# Editing a nanobody against a Thomasclavelia saccharogumia metallophosphoesterase

Target, a metallophosphoesterase family protein (possibly one domain of it): MKKIVIISDTHDVLRDEVIKELNTCDLIFHAGDFVKEEIYQQLQKIAPIIAVKGNNDKFDLPEELNCEIAGHKFYLTHQKKNVQNVDFYIFGHSHRYLEQKIDNTYYLNPGSCGRRRFSLPLTYMILYIDKNNYYVVRREIKR

Starting nanobody, numbered sequentially along the chain: EVQLVESGGGLVQAGGSLRLSCVASGITLQGPMKAWYRQPPGNERDWVATINDFATSYADSVKGRFTVSRDNAKNTLYLQMNSLEPEDTATYYCWDLSDIIWGQGTLVTVSS

Co-folded model of the target and the binder:
């Protein structure tokens, strides 16, 4: 199976726990809000990255993306929009971890693995996937 | 079965040029994103260049010297490497998003 690490809302923070996880992944999804382009550049050196522009990003990234990976349809955006007919809907913005299947679409928000916001946990997500199977693992950074 | 096969590596003098090829089978290279990575001897892999349907991008260390391109009719991704330096010595890998797949690599050795 392929290991996709899904992160979001890093806000100029890239924690060692995340870097360690990324060093063994096949692909990074980032749902936006890097704030600094240097974070994007650092991630890109570690592994191939699919990223969208968050509301606090000022460098060139697409607002949304559609792609097909291992026969599965993916949609990636920062703020949730109305999109139909995809297998995986990945978003960020809220800093709140979410795994929810509605109809035939799996909605995934990794939460934030960067700067802590109030009492919200620091989280990220691992999607293990191949042509026939997938599963999602929640990771929490204890601090 | 999906496969990426790199070729065109070899030994070259500093200041020289090489063109690497990556031929895909079982998939088309007409997808949203393809990339070149390299792994210098004894070091971690490092990003070189990315191509998607809209743009190309390059690591600062190769900008102006390397050019990524594709020929969809031949299902081939290219990396044109000019003004090669000893620091460019590495195994070069192509990567494709469709199946999140790496090639097996082609060795480039740049002698001074």

Nothing here was measured: every structure and every effect on binding is a prediction.

## 1. S98L

The first mutant, S98L in the nanobody's CDR3, was predicted to weaken binding sharply. S98 had formed a backbone-to-backbone hydrogen bond with target A70, whereas the mutant could not be placed reliably. Leucine retains the backbone groups needed for that bond, so the contacts did not explain the loss.

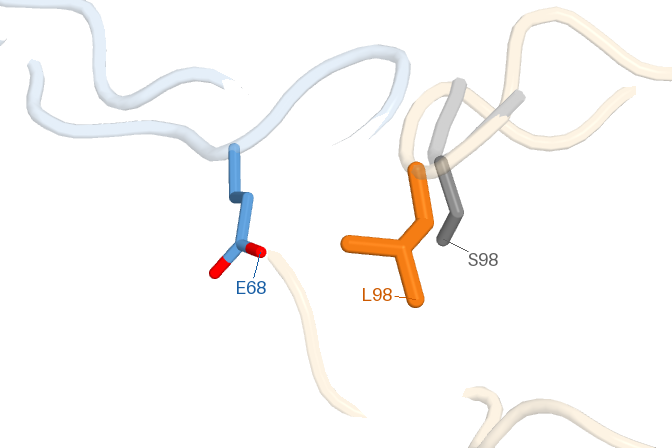
S98L near target E68, with the old side chain gray, the new one orange and the target blue. Each close-up shows one of several predicted models, with close polar atoms joined by dashes; a bond that most other predictions lack is treated as absent in the text.

## 2. P32F, T50S, L97I, I100E

These edits together came out far behind in the prediction, without a dependable pose. Binder P32 and T50 had only grazed the target, but L97 had lain against target L27, I50, C67 and I69, and I100 against target K2, I4, D26, L27 and I69. Putting a charge on that largely hydrophobic surface may have been costly, though no edit was isolated.

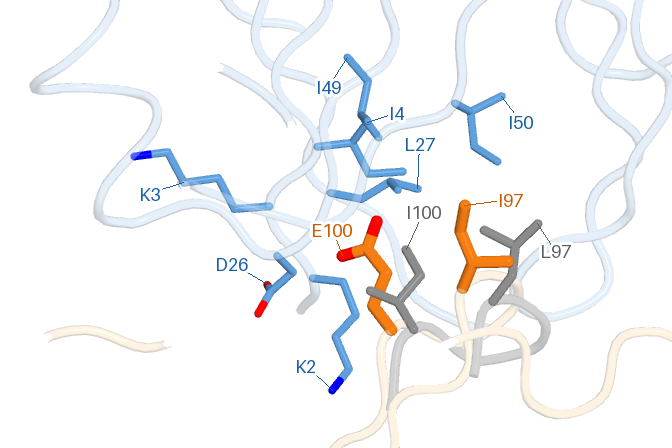
I100E and L97I laid onto the earlier pose, near target K2, I4, D26, L27 and I50.

## 3. M33V, W95H

By the model, M33V with W95H was much less likely to bind. In the current lead, M33 of CDR1 rested on target I50, and W95 of CDR3 covered target L27 and P48. Both replacements were smaller and may have covered less hydrophobic surface, but no trustworthy pose emerged to check this.

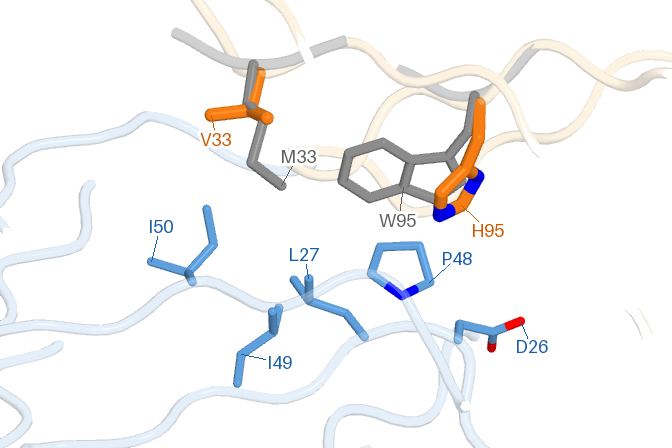
M33V and W95H laid onto the earlier pose, near target L27, P48 and I50.

## 4. L97N

L97N alone gave a predicted loss. Asparagine kept the contact with target I50 but gave up L27, C67 and I69. The pose shifted: binder P32 met target L65 and binder T50 hydrogen-bonded to target Q44, while the S98 bond to target A70 disappeared. The new contacts apparently did not make up for the lost packing and backbone pairing.

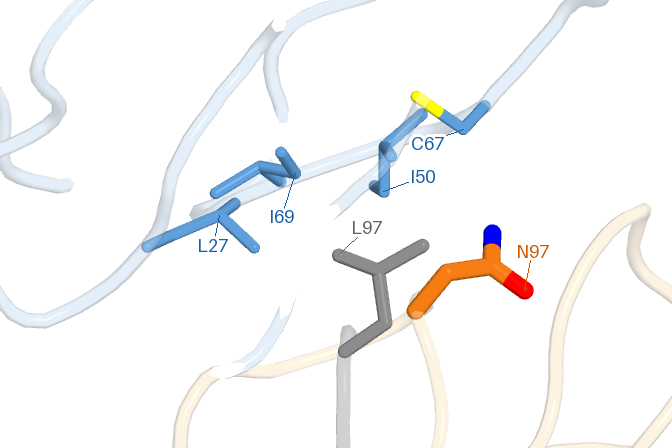
L97N with target L27, I50, C67 and I69.

## 5. I100Y

A large predicted loss followed from I100Y. Isoleucine had made a backbone hydrogen bond to target K2 and nestled among the strand residues I4, L27 and I69. With tyrosine, the model found no convincing arrangement, suggesting that a large, rigid ring fitted this site poorly.

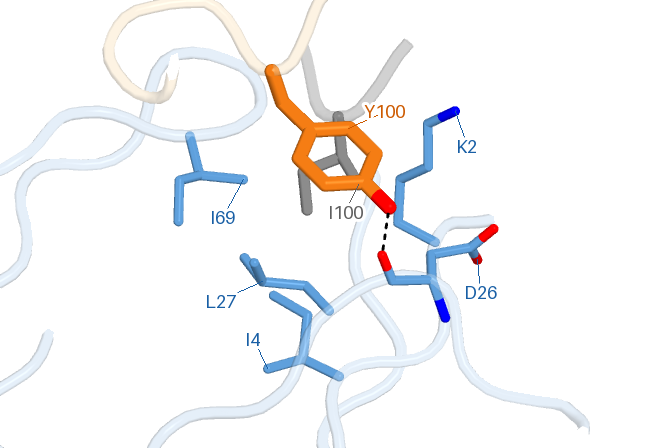
I100Y with target K2, I4, D26, L27 and I69.

## 6. W95V, L97M, S98Y, D99W

This CDR3 mutant fell far behind the current lead in the prediction. Binder V95 lost target L27 and only brushed P48, while M97 moved from leucine's partners to target P48. Y98 kept the bond to target A70 and added packing on E68, and W99 hardly reached target K2. Poorer coverage of the hydrophobic strands was a plausible cause.

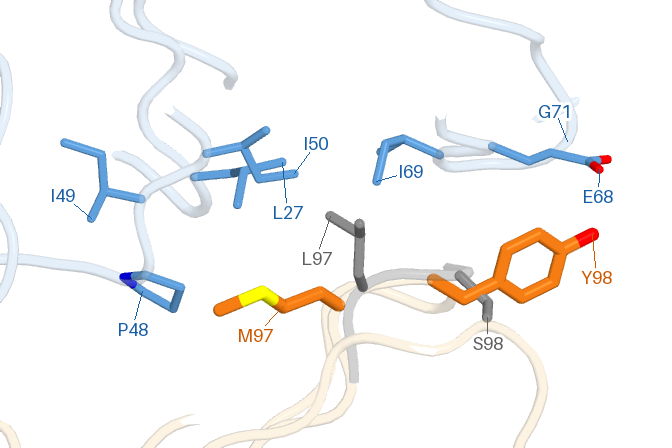
L97M and S98Y near target L27, P48, I50, E68 and I69.

## 7. L97P, S98R

Binding was predicted to weaken greatly with L97P and S98R, and the mutant had no reliable pose. Proline restricts the backbone, so it may have disturbed the neighboring bond to target A70 as well as removing leucine's packing. Arginine's share could not be separated.

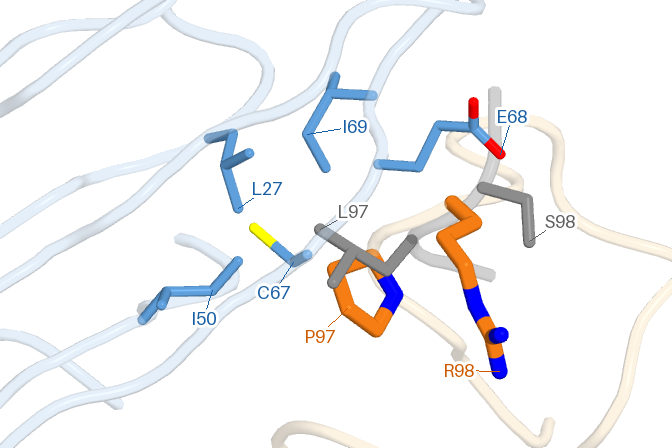
L97P and S98R with target L27, I50, C67, E68 and I69.

## 8. W95S, S98R

Pairing W95S with S98R made binding far less likely, by the model. The complex was too uncertain to read new contacts from. Serine could hardly have replaced tryptophan's broad ring over target L27 and P48, although S98R may also have contributed.

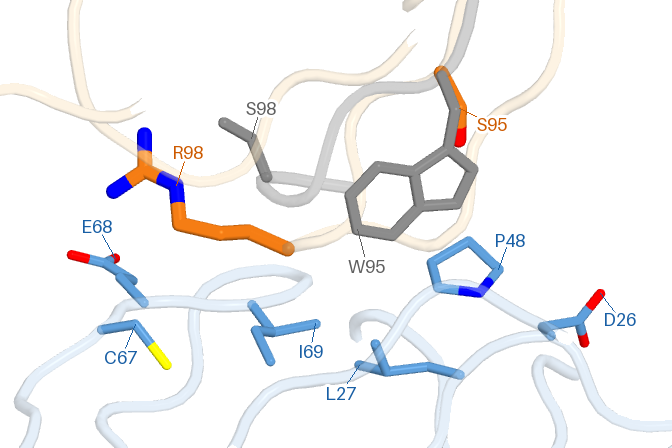
S98R and W95S laid onto the earlier pose, near target L27, P48, E68 and I69.

## 9. K34N

K34N, in CDR1, was predicted to strengthen binding and became the current lead. Neither side chain touched the target consistently, and binder Y37 even lost its hydrogen bond to the backbone of target A47. The contacts left this gain unexplained.

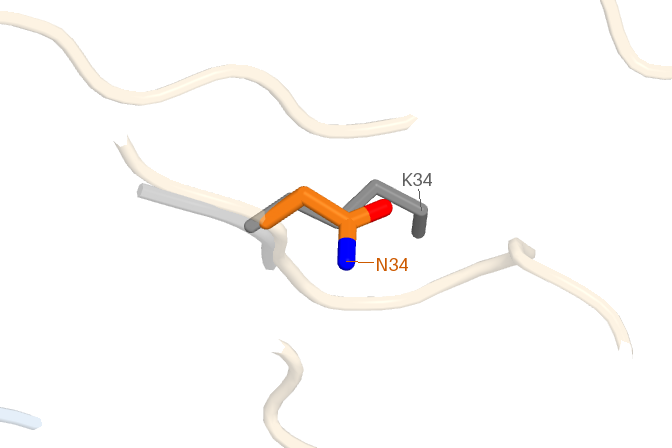
K34N, with no target residue close enough to be drawn.

## 10. T50A, L97I, D99G, I100N

Against the K34N design, this mutant showed a large predicted loss and could not be positioned with confidence. Binder T50 and D99 had been peripheral, whereas L97 and I100 had shared target L27 and I69. A polar amide at position 100 probably suited that patch poorly, though the other edits could also have mattered.

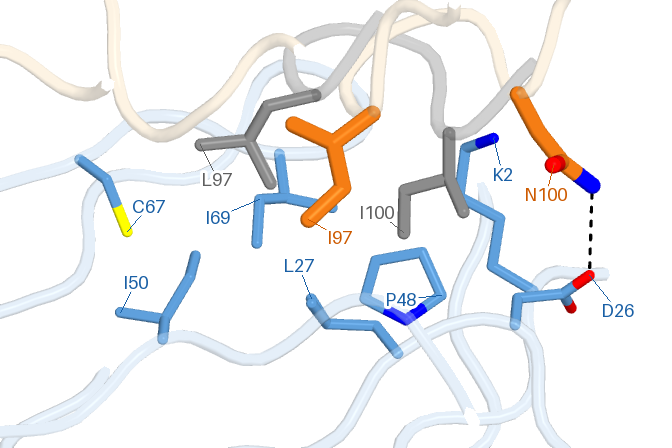
I100N and L97I near target K2, L27, I50, C67 and I69.

## 11. Q30K, M33F, L97S, D99E

This combination came out ahead in the prediction, and all of its edits entered the current lead. Binder F33 kept methionine's contact with target I50 and extended to L65. S97 merely skimmed target I50 and I69, K30 made no lasting contact, and E99 stayed at the fringe of target K2.

Unlike L97N, this mutant gave up leucine's packing while keeping the bond to target A70. The phenylalanine ring may have compensated, but no edit could be credited individually.

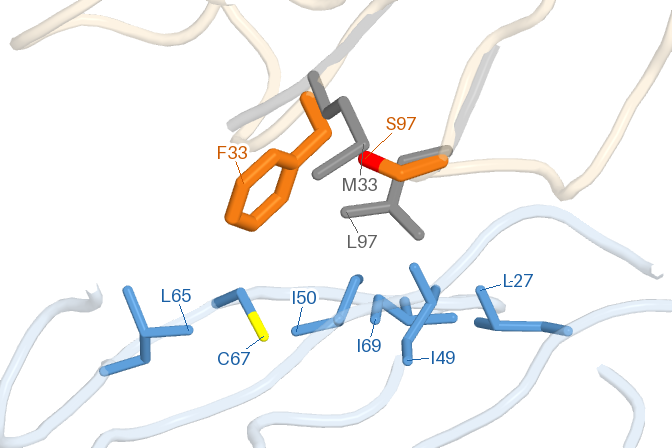
L97S and M33F with target L27, I50, L65, C67 and I69.

## 12. F33T, S97A, S98P, E99Q

The prediction put this mutant well behind the new current lead, by a large margin. Binder T33 lost target L65 and scarcely touched I49 and I50. A97 and Q99 remained marginal, and P98 preserved the bond to target A70. Binder P32, W47 and T50 gained contacts with target L65, K45 and Q44 respectively. With little packing from position 97, losing the ring at 33 may have outweighed these additions.

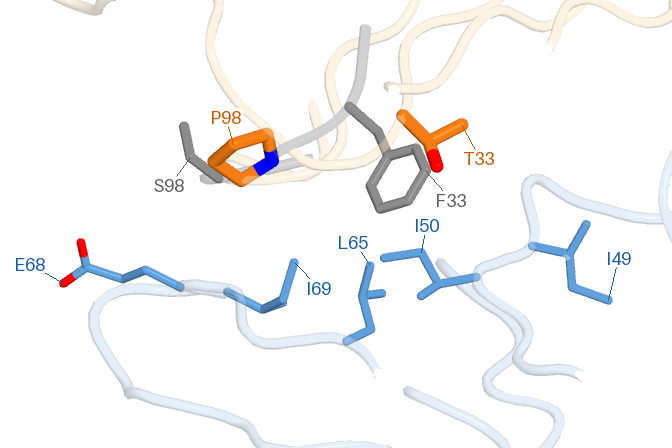
S98P and F33T with target I49, I50, L65, E68 and I69.

## 13. P32V, F33Y, W95Y, S97T

These edits were predicted to weaken binding severely. Binder Y33 still covered target I50 and L65, and T97 packed on I50, but V32 lost proline's contact with target C67. Y95 kept target P48 and traded L27 for a hydrogen bond to the D26 backbone. That bond may have been a poor substitute for burying a hydrophobic side chain.

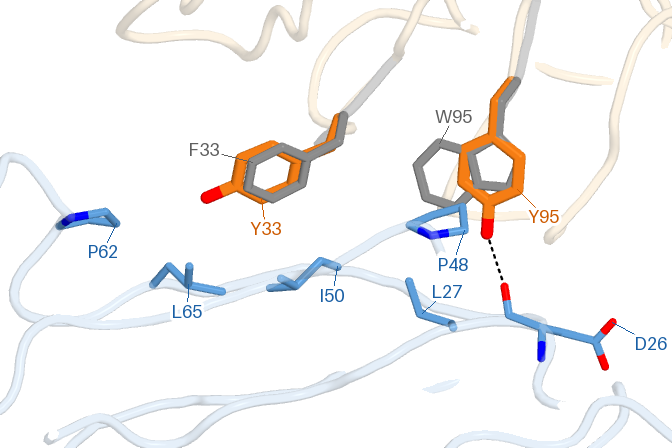
F33Y and W95Y near target D26, L27, P48, I50 and L65.

## 14. F33Y, T50Y, S97I, I100T

The model rated this mutant much less likely to bind and settled on no credible pose. Threonine offered less hydrophobic surface than isoleucine to target I4, L27 and I69, while tyrosine added bulk where binder T50 had just reached target Q44. The responsible edit remained unknown.

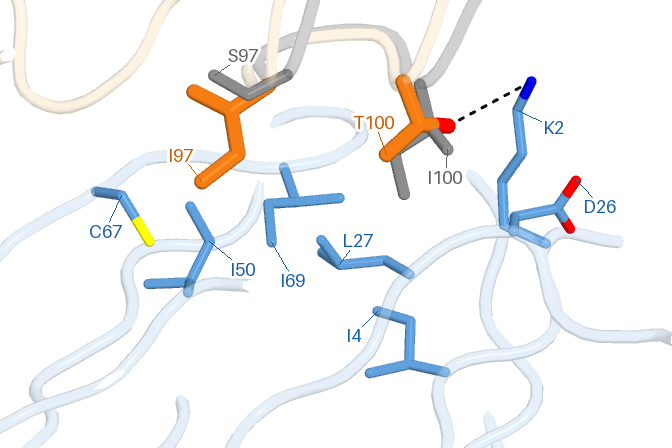
I100T and S97I near target K2, I4, L27, I50 and I69.

## 15. P32I, S97E, S98G, I100V

Together these produced a steep predicted loss. Binder V100 kept isoleucine's contacts except target I4, F33 lost target L65, and I32 no longer met target C67. E97 brought a charge against target I50 and I69, while G98 retained the bond to A70. Binder Y37 and R45 gained hydrogen bonds to the backbones of target A47 and C25, which apparently did not offset the poorer hydrophobic fit.

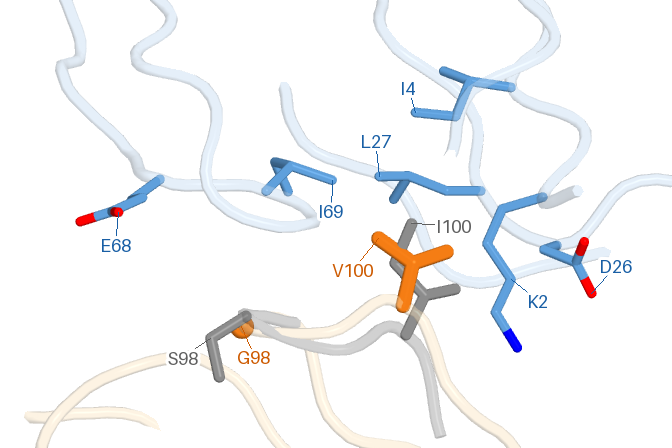
I100V and S98G with target K2, I4, D26, L27, E68 and I69.

## 16. P32N, I100L

P32N with I100L yielded a predicted gain, and both were kept. Binder N32 gave up target C67, while L100 retained all of isoleucine's partners and the backbone bond to target K2. Leucine's different branching may have fitted better, but the contacts did not show why the pair helped.

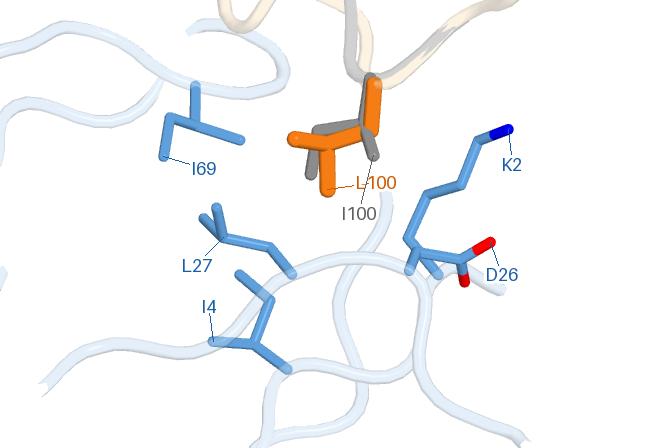
I100L with target K2, I4, D26, L27 and I69.

## The final design

The best design overall carried Q30K, P32N, M33F, K34N, L97S, D99E and I100L. It was predicted to bind far more strongly than the starting nanobody, with a confidently modelled interface.

Final sequence: EVQLVESGGGLVQAGGSLRLSCVASGITLKGNFNAWYRQPPGNERDWVATINDFATSYADSVKGRFTVSRDNAKNTLYLQMNSLEPEDTATYYCWDSSELIWGQGTLVTVSS

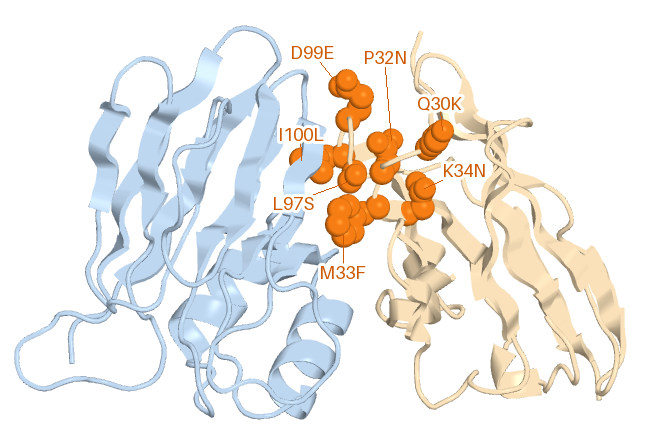
The final complex, with the target pale blue, the binder pale orange and the changed side chains as orange spheres.

## What this target wants

The predictions favored covering the target's hydrophobic strands with well-fitted side chains. Binder F33 lay over target I50, L65 and C67, W95 over L27 and P48, and L100 among K2, I4, D26, L27 and I69. They pointed to a large hydrophobic residue at 33, tryptophan at 95, and leucine or isoleucine at 100. Position 97 tolerated serine in designs carrying F33.

Backbone hydrogen bonds tied binder S98 to target A70 and L100 to target K2. In the nanobody framework, Y37 bonded to the backbones of target Q44 and A47, and R45 to that of I46. Binder W47 packed on target Q44, and Y37 and W102 on target P48.

The predictions argued most directly against S98L, I100Y and, in the starting design, L97N. Mutants that replaced W95, shrank position 33, or put a smaller or polar residue at 100 also fared badly, always alongside other edits. Extra hydrogen bonds at the rim did not rescue mutants that had lost central packing.